# A nanobody against ribonuclease VapC

A tryptophan, set in a loop among helices rich in leucine and charged side chains, was the most distinctive residue of this site on ribonuclease VapC. The binder was a nanobody, altered in steps, each applied to the best design so far, called the incumbent. All structures and binding outcomes were computed, and none was tested by experiment.

Target sequence: MTRERYLIDKSALARWGKPTVRPVLDDLSQRALLAVSAAVEMEVLHSARSAAEADRLSHLLRGFDHLPCTDEVWDRAKEVQRLALFRGNHRALSMAHMLIAATAERHGVTVLHYDGDYDMIAAITGQAARWVVPSGTAD

Starting nanobody: EVKLVESGGGLVQPGGSLRLSCAASGSISDFMFMGWYRQTPGKQRDLVADIIILGSTFYGDSVKGRFTISRDNTKNTVYLQMNSLKPEDTAVYYCYGYIYDSGTYWGQGTQVTVSS

Predicted starting complex, target first:
């Protein structure tokens, strides 16, 4: 059987230090079940305030599997954006979140997150998305 | 307020050992990285060693095999065991910690002097 793999969103990764999240992410990381995409990498590196921070964050990111963001992923992300707008959603989903979700969908993996946007996206696509810990327990 | 407090510096003979400690104080979440930089006068701080939240470690080439970093997760404290010390290791050693999206925090530094 194929082991369930995760594309980790910045929202979950950023909370790795929290007591409720750490055991979950430590377990998944030790089992080599965590991946990132270019959009996740760019969001993580956006937080760096110096070259030194960027270097250390890049080192962390190299420890994950990497899932490619193909032209088909971009096309799917644009389709999801249109569907979200036509459903009367007054808040546009971020480009990064739509790309992350579309990458996970294309590669048959679950988005691992702490961000309600992925509930909205999953309502459109039906794809697997998982709160790293229940909402409200790692705020 | 996040504060990092170093201890354990001093004077030691070549070939000797020292153990540095760095404790985080204040009400914060765990650091994603904790570790040590060192600086000689007129030069930039160089990364000596750090440990990421998962326990993975990094060592600068000049200290690899001689220094060991460890972390006590229950105390937000990092330790640097420095063995086989050389005069080239003489520097001010700065503890650092990184909190995602908050940035890097520095200690005040502790002097390590290796001389015969």
């Amino acid at each position: 059987m194929t082991r369930e793999r995760y594309l980790i969103d910045k929202s979950a990764l950023a909370r790795w230090g929290k007591p409720t999240v750490r055991p979950v992410l430590d377990d998944l990381s030790q089992r080599a079940l965590l991946a990132v995409s270019a959009a996740v990498e760019m969001e993580v590196l956006h937080s760096a305030r110096s070259a030194a921070e960027a270097d250390r964050l890049s080192h962390l990111l190299r420890g994950f599997d990497h899932l490619p963001c193909t032209d088909e992923v971009w096309d799917r992300a644009k389709e999801v954006q249109r569907l979200a707008l036509f459903r009367g959603n007054h808040r546009a989903l971020s480009m990064a979140h739509m790309l992350i979700a579309a990458t996970a969908e294309r590669h048959g993996v679950t988005v691992l997150h702490y961000d309600g946007d992925y509930d909205m996206i999953a309502a459109i696509t039906g794809q697997a998305a998982r709160w790293v810990v229940p909402s409200g327990t790692a705020d | 307020e996040v504060k990092l407090v170093e201890s354990g510096g001093g004077l030691v003979q070549p070939g000797g050992s020292l153990r540095l400690s760095c404790a985080a104080s204040g009400s914060i979440s765990d650091f994603m990285f904790m570790g040590w930089y060192r600086q000689t006068p007129g030069k930039q701080r160089d990364l000596v060693a750090d440990i990421i939240i998962l326990g993975s470690t990094f060592y600068g080439d000049s200290v690899k095999g001689r220094f060991t970093i460890s972390r006590d997760n229950t105390k937000n404290t990092v330790y640097l065991q420095m063995n086989s010390l050389k005069p080239e290791d003489t520097a001010v050693y700065y503890c650092y910690g990184y909190i995602y999206d908050s940035g890097t925090y520095w200690g005040q530094g502790t002097q390590v002097t290796v001389s015969s």

Residues were numbered sequentially along each chain, without an antibody numbering scheme.

## 1. Asp50 to Tyr and Asp101 to Gly

Replacing Asp50 with Tyr and Asp101 with Gly made the nanobody far inferior to the incumbent in predicted binding. Asp50, in CDR2, had formed a salt bridge with target Arg56, while Asp101, in CDR3, had made a backbone hydrogen bond to target Arg49. The variant could not be placed reliably on the target. Losing the charge opposite Arg56 was a plausible cause, although the two replacements were not separated.

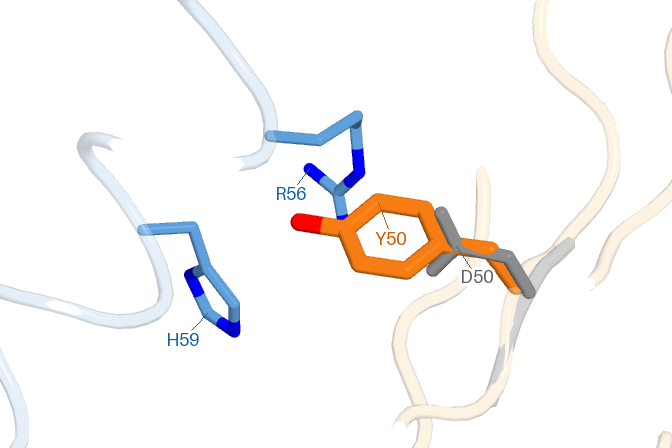
Asp50 to Tyr, overlaid on the earlier pose near target Arg56 and His59, with the old side chain gray, the new one orange and target residues blue. Each close-up shows one of several predicted models, with close polar atoms joined by dashes; some don't hold up in repeat predictions, and the text doesn't count them.

## 2. Tyr100 to Arg

The Tyr100 to Arg variant looked, in the model, like a far worse binder than the incumbent. This CDR3 tyrosine had rested against target Lys10, Ala14, Val44 and Ser47, and no convincing complex emerged with arginine. Arginine probably supplied a poorer surface for the nonpolar residues while bringing positive charge close to the lysine.

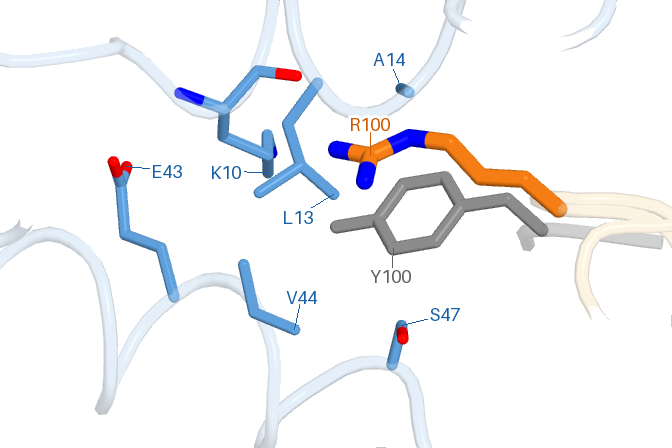
Tyr100 to Arg, overlaid on the earlier pose near target Lys10, Ala14, Val44 and Ser47.

## 3. Asp101 to Ser

Asp101 to Ser was predicted to be roughly neutral for binding, and the starting design remained the incumbent. Serine kept the backbone hydrogen bond to target Arg49. Despite that nearby positive charge, the aspartate's carboxylate apparently contributed little.

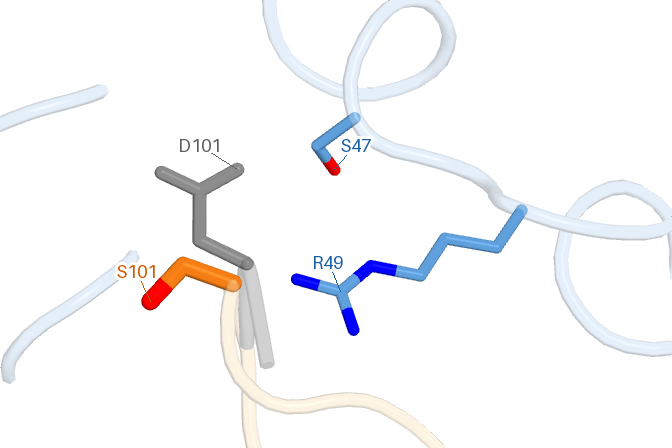
Asp101 to Ser beside target Ser47 and Arg49.

## 4. Leu54 to Phe and Tyr96 to Trp

Computed affinity after Leu54 to Phe and Tyr96 to Trp stood far below the incumbent's. Leu54, in CDR2, had lain against target Trp16 and Asp26, whereas Tyr96, in CDR3, had only grazed target Arg56. Both replacements added bulk, which may have disturbed the fit, but the variant's placement was uncertain and neither could be blamed individually.

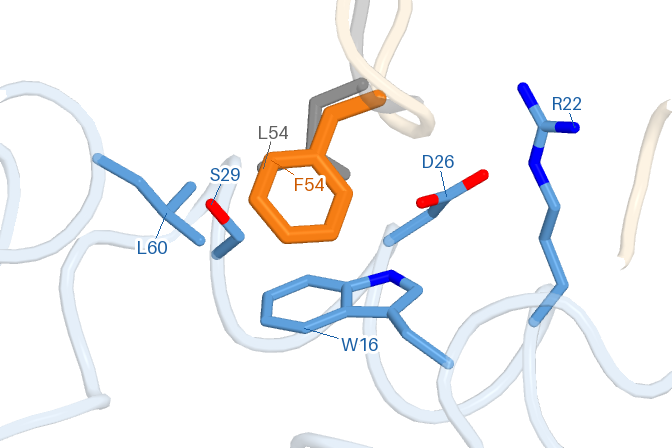
Leu54 to Phe near target Trp16, Asp26, Ser29 and Leu60.

## 5. Gly103 to Asn

With Gly103 to Asn, the nanobody was predicted to bind more tightly, and it became the incumbent. The CDR3 glycine had scarcely reached target Glu53, whereas asparagine, with its polar amide, formed a hydrogen bond to target Arg49.

Elsewhere, binder Asp30 gained a main-chain hydrogen bond with target Gly17, binder Ile52 met target Arg56, and binder Ser56 bonded to target His59. The binder's Leu47, Tyr98 and Asp101 lost contacts with target Arg56, Leu57 and Arg49, respectively. The benefit may have come from this resettling as much as from the asparagine's own bond.

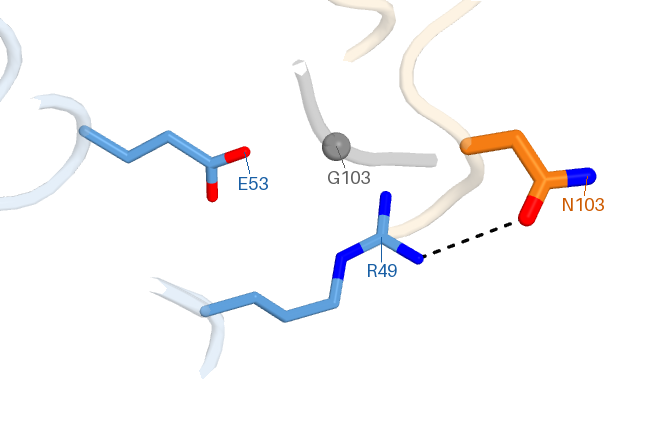
Gly103 to Asn beside target Arg49 and Glu53.

## 6. Phe58 to Ile

For binding the target, Phe58 to Ile was expected to make the nanobody far inferior to the incumbent. The CDR2 phenylalanine had leaned on target Arg56 and His59, and the isoleucine variant found no dependable binding position. An aromatic ring offers a flat face to guanidinium and imidazole groups, and a side chain branching close to the backbone probably fitted that space badly.

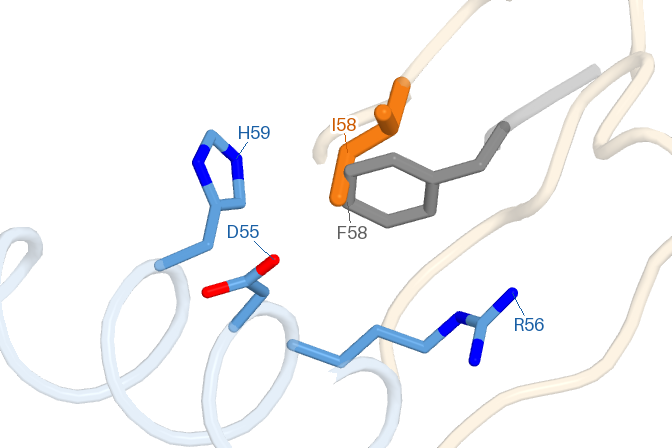
Phe58 to Ile near target Asp55, Arg56 and His59.

## 7. Phe33 to Tyr

The Phe33 to Tyr variant was modelled as a much worse binder than the incumbent. Phe33, in CDR1, had sat against target Arg56 and Leu57. Adding just a hydroxyl left the complex poorly defined, suggesting that the ring's surroundings lacked either room or a partner for a polar tip.

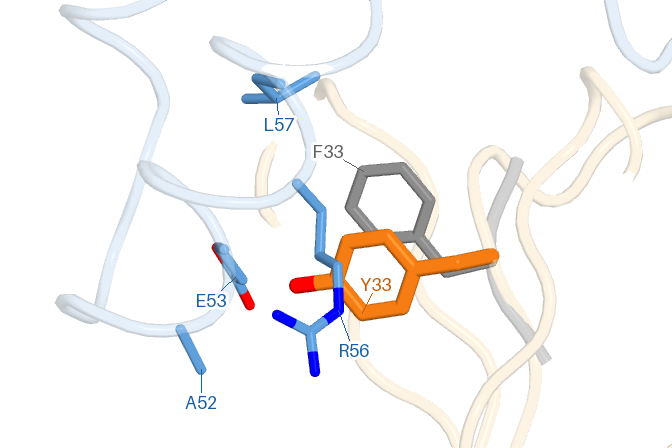
Phe33 to Tyr, overlaid on the earlier pose near target Ala52, Glu53, Arg56 and Leu57.

## 8. Ile53 to Thr

Ile53 to Thr was predicted to be severely detrimental to binding. The CDR2 isoleucine had touched target Trp16 and Arg22, with a backbone hydrogen bond to the latter. Threonine gave no trustworthy arrangement. Although similarly branched, it is smaller and polar, and probably made a poor neighbour for the tryptophan ring.

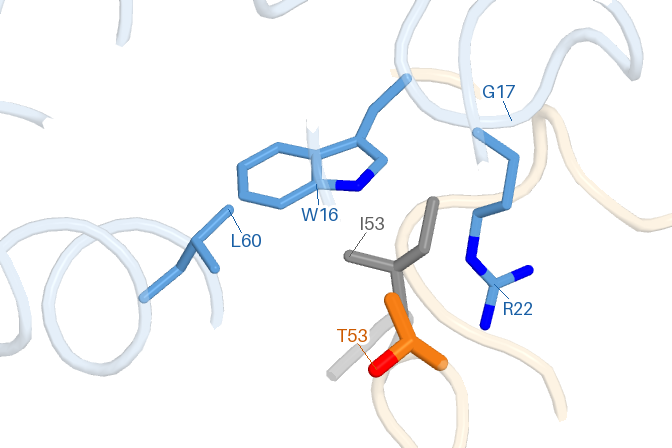
Ile53 to Thr, overlaid on the earlier pose near target Trp16, Gly17, Arg22 and Leu60.

## 9. Ile53 to Tyr

Predicted affinity after Ile53 to Tyr fell far below the incumbent's. The isoleucine's contacts with target Trp16 and Arg22 again gave way to an uncertain complex. Together with the threonine result, this suggested that the position needed a side chain both compact and nonpolar.

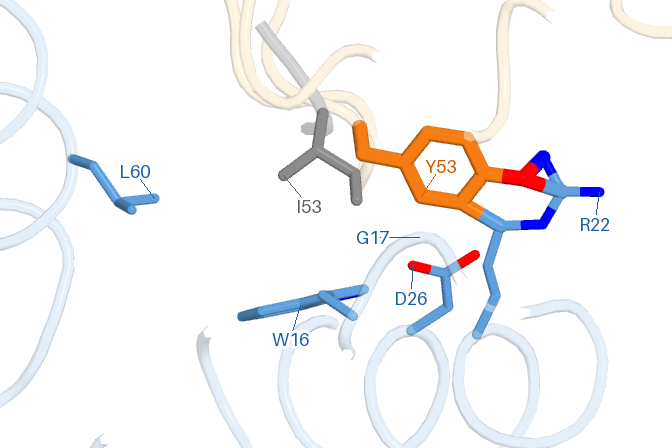
Ile53 to Tyr near target Trp16, Arg22, Asp26 and Leu60.

## 10. Asn103 to Ser and Thr104 to Ile

With Asn103 to Ser and Thr104 to Ile, the nanobody was expected to bind far more loosely. These CDR3 residues had made hydrogen bonds to target Arg49 and Glu53, respectively, and the variant could not be positioned with confidence. Serine has less reach than asparagine, and isoleucine exchanges a hydroxyl for nonpolar bulk. Either might have suited this charged patch poorly.

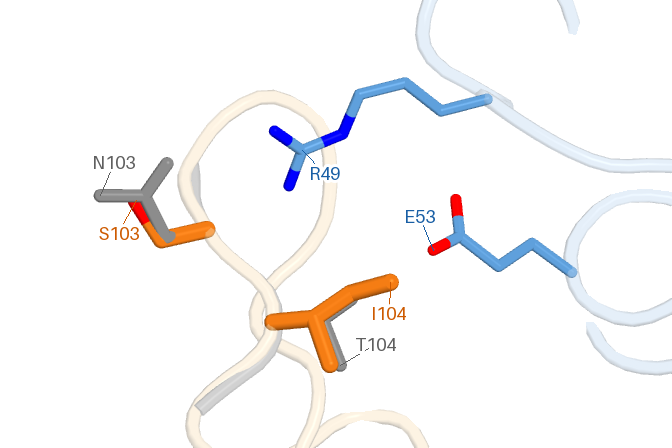
Asn103 to Ser and Thr104 to Ile, overlaid on the earlier pose near target Arg49 and Glu53.

## 11. Ile53 to Pro

Ile53 to Pro made the nanobody superior to the incumbent in predicted binding, and was carried forward alongside Asn103. Proline kept the contact with target Trp16 and reached target Leu60, giving up the packing and backbone hydrogen bond with target Arg22.

Binder Phe31 now made a backbone hydrogen bond to that arginine, while binder Asp30 and Met32 settled against target Lys18 and Ala14. Hydrogen bonds from binder Asp30, Ser56 and Thr104 to target Gly17, His59 and Glu53 disappeared. Proline's small nonpolar ring probably suited the tryptophan and leucine, and its rigidity may have steadied CDR2.

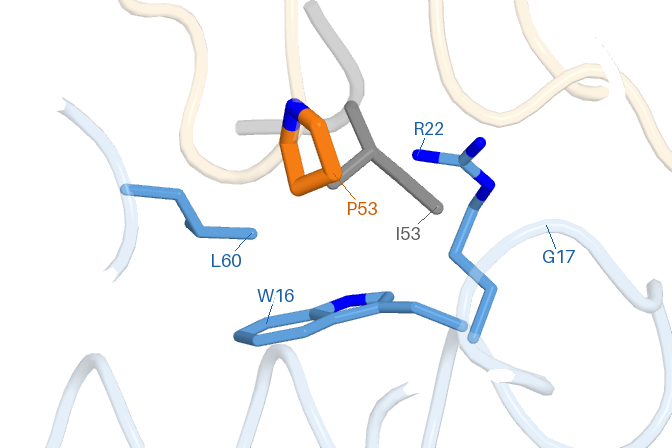
Ile53 to Pro near target Trp16, Gly17, Arg22 and Leu60.

## 12. Leu54 to Phe and Asn103 to Gly

The variant combining Leu54 to Phe with Asn103 to Gly looked like a better binder in the model and became the incumbent. Leucine had contacted target Trp16 and Ser29. Phenylalanine retained both and extended to target Leu60, Gly63 and Phe64. Asn103 had by then only brushed target Arg49, and the restored glycine was similarly peripheral. Binder Ile52 left target Arg56, and binder Tyr100 lost a hydrogen bond to the backbone of target Val44.

Wider coverage of the hydrophobic patch was a likely explanation, though the pairing prevented firm credit. The same phenylalanine had appeared in the poor variant of step 4, so its accompanying replacement or its surroundings, now including Pro53, evidently mattered.

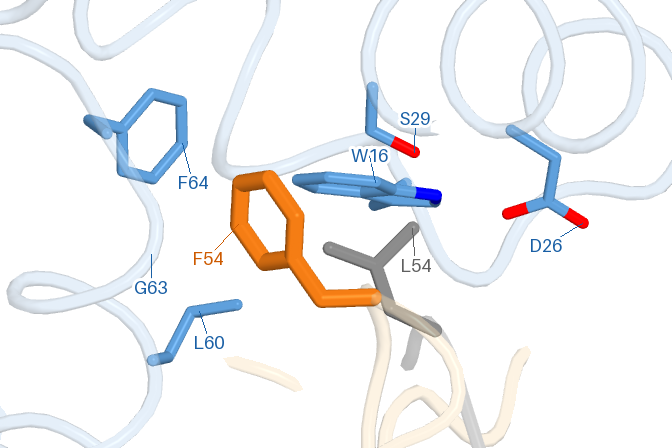
Leu54 to Phe near target Trp16, Ser29, Leu60, Gly63 and Phe64.

## 13. Ile52 to Asn

Applied to this binder, Ile52 to Asn was predicted to be strongly detrimental. The CDR2 isoleucine had spanned target His59 and Leu60, whereas asparagine reached only the leucine. Binder Asp101 also parted from target Ser47. Setting an amide against a nonpolar surface probably cost more than was recovered through new contacts, such as that of binder Phe33 with target Leu60.

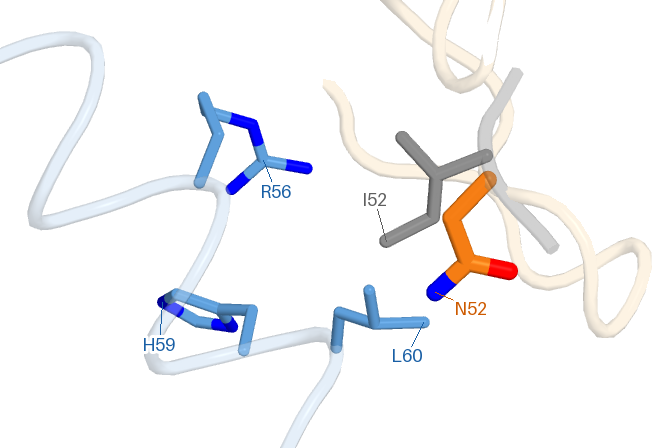
Ile52 to Asn near target Arg56, His59 and Leu60.

## 14. Asp50 to Ser

Modelled affinity after Asp50 to Ser stood far below the incumbent's. Aspartate had both lain against target Arg56 and paired with its charge, but serine hardly reached it. Binder Phe58 also lost contact with that arginine, and a new hydrogen bond to it from binder Tyr37 apparently did not compensate. This single replacement supported the inference from step 1 that the salt bridge mattered.

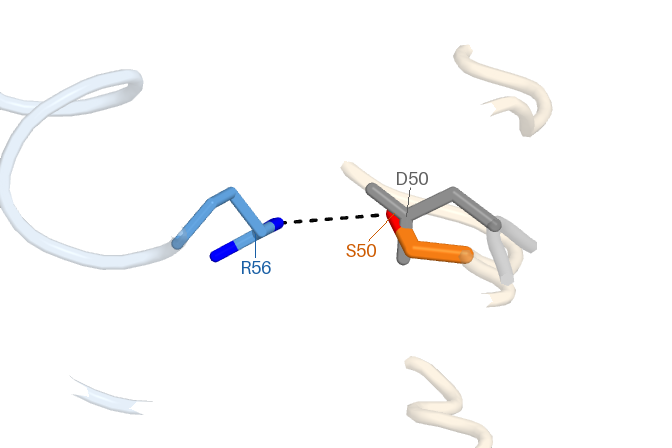
Asp50 to Ser beside target Arg56.

## 15. Phe33 to Met

With Phe33 to Met, the nanobody was predicted to bind much more loosely. Methionine preserved the contacts with target Arg56 and Leu57 and added target Leu60, while binder Phe54 and Tyr100 lost touch with target Gly63 and Val44. These modest shifts did not explain so large a decline. Since tyrosine had also fared badly, the position seemed to favor an unsubstituted aromatic ring.

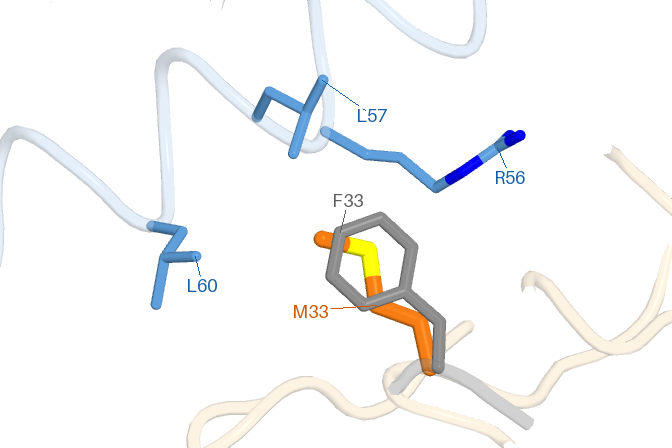
Phe33 to Met near target Arg56, Leu57 and Leu60.

## 16. Phe58 to Gly and Tyr100 to Gln

Phe58 to Gly with Tyr100 to Gln left the nanobody inferior to the incumbent in computed binding. Glycine surrendered nearly all of the ring's contact with target Arg56 and His59. Glutamine stayed against target Lys10 and Ala14 and made hydrogen bonds to target Ser47 and the Val44 backbone, but lacked tyrosine's packing against Val44, Ser47 and Leu57. The new bonds may have partly offset the lost aromatic surface, although the individual effects remained unresolved.

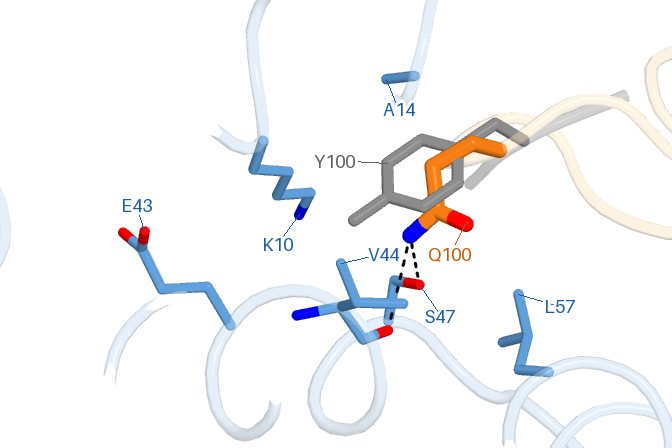
Tyr100 to Gln near target Lys10, Ala14, Val44, Ser47 and Leu57.

## 17. Ser102 to Asp

The Ser102 to Asp variant was modelled as neither an appreciably better nor a worse binder, and the incumbent was retained. The CDR3 serine had only skimmed target Arg49, whereas aspartate made a backbone hydrogen bond to it. No salt bridge appeared, and, as at position 101, negative charge seemed to offer little.

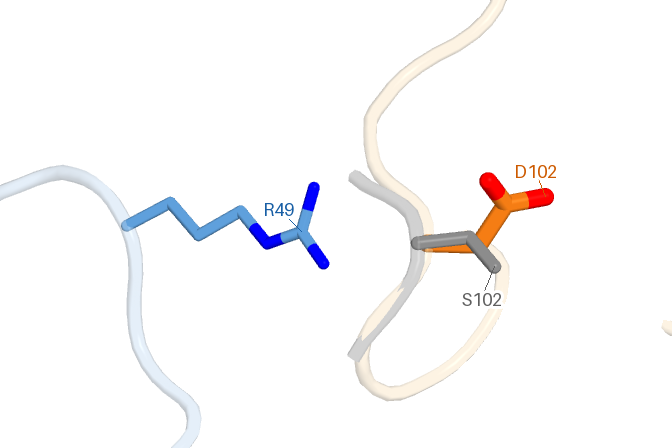
Ser102 to Asp beside target Arg49.

## The final design and the target's preferences

The best design was the one from step 12, predicted to bind far better than the starting nanobody, with a confidently modelled interface. Because position 103 had returned to glycine, it differed from the start only by Ile53 to Pro and Leu54 to Phe.

Final nanobody: EVKLVESGGGLVQPGGSLRLSCAASGSISDFMFMGWYRQTPGKQRDLVADIIPFGSTFYGDSVKGRFTISRDNTKNTVYLQMNSLKPEDTAVYYCYGYIYDSGTYWGQGTQVTVSS

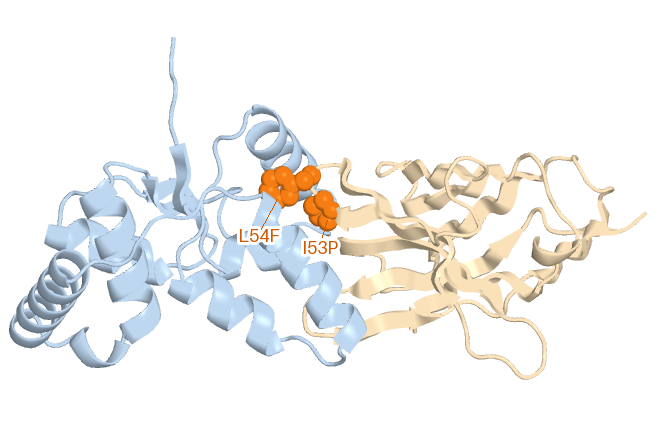
The final complex, with the target pale blue, the binder pale orange and side chains that differ from the start as orange spheres.

The predictions favored a nonpolar CDR2 surface over the target's Trp16, Leu60 and Phe64: isoleucine at binder position 52, compact proline at 53 and, in that setting, phenylalanine at 54. Around target Arg56, they favored the binder's negatively charged Asp50, accompanied by the rings of Phe33 and Phe58. Binder Tyr100 was preferred against target Lys10, Ala14 and Val44, while positions 101 and 102 accepted either serine or aspartate.

The predictions argued against removing the charge at binder position 50, putting polar side chains at 52 or 53, or placing arginine at 100. They also disfavored seemingly conservative replacements of the rings beside target Arg56, whether tyrosine or methionine at 33 or isoleucine at 58.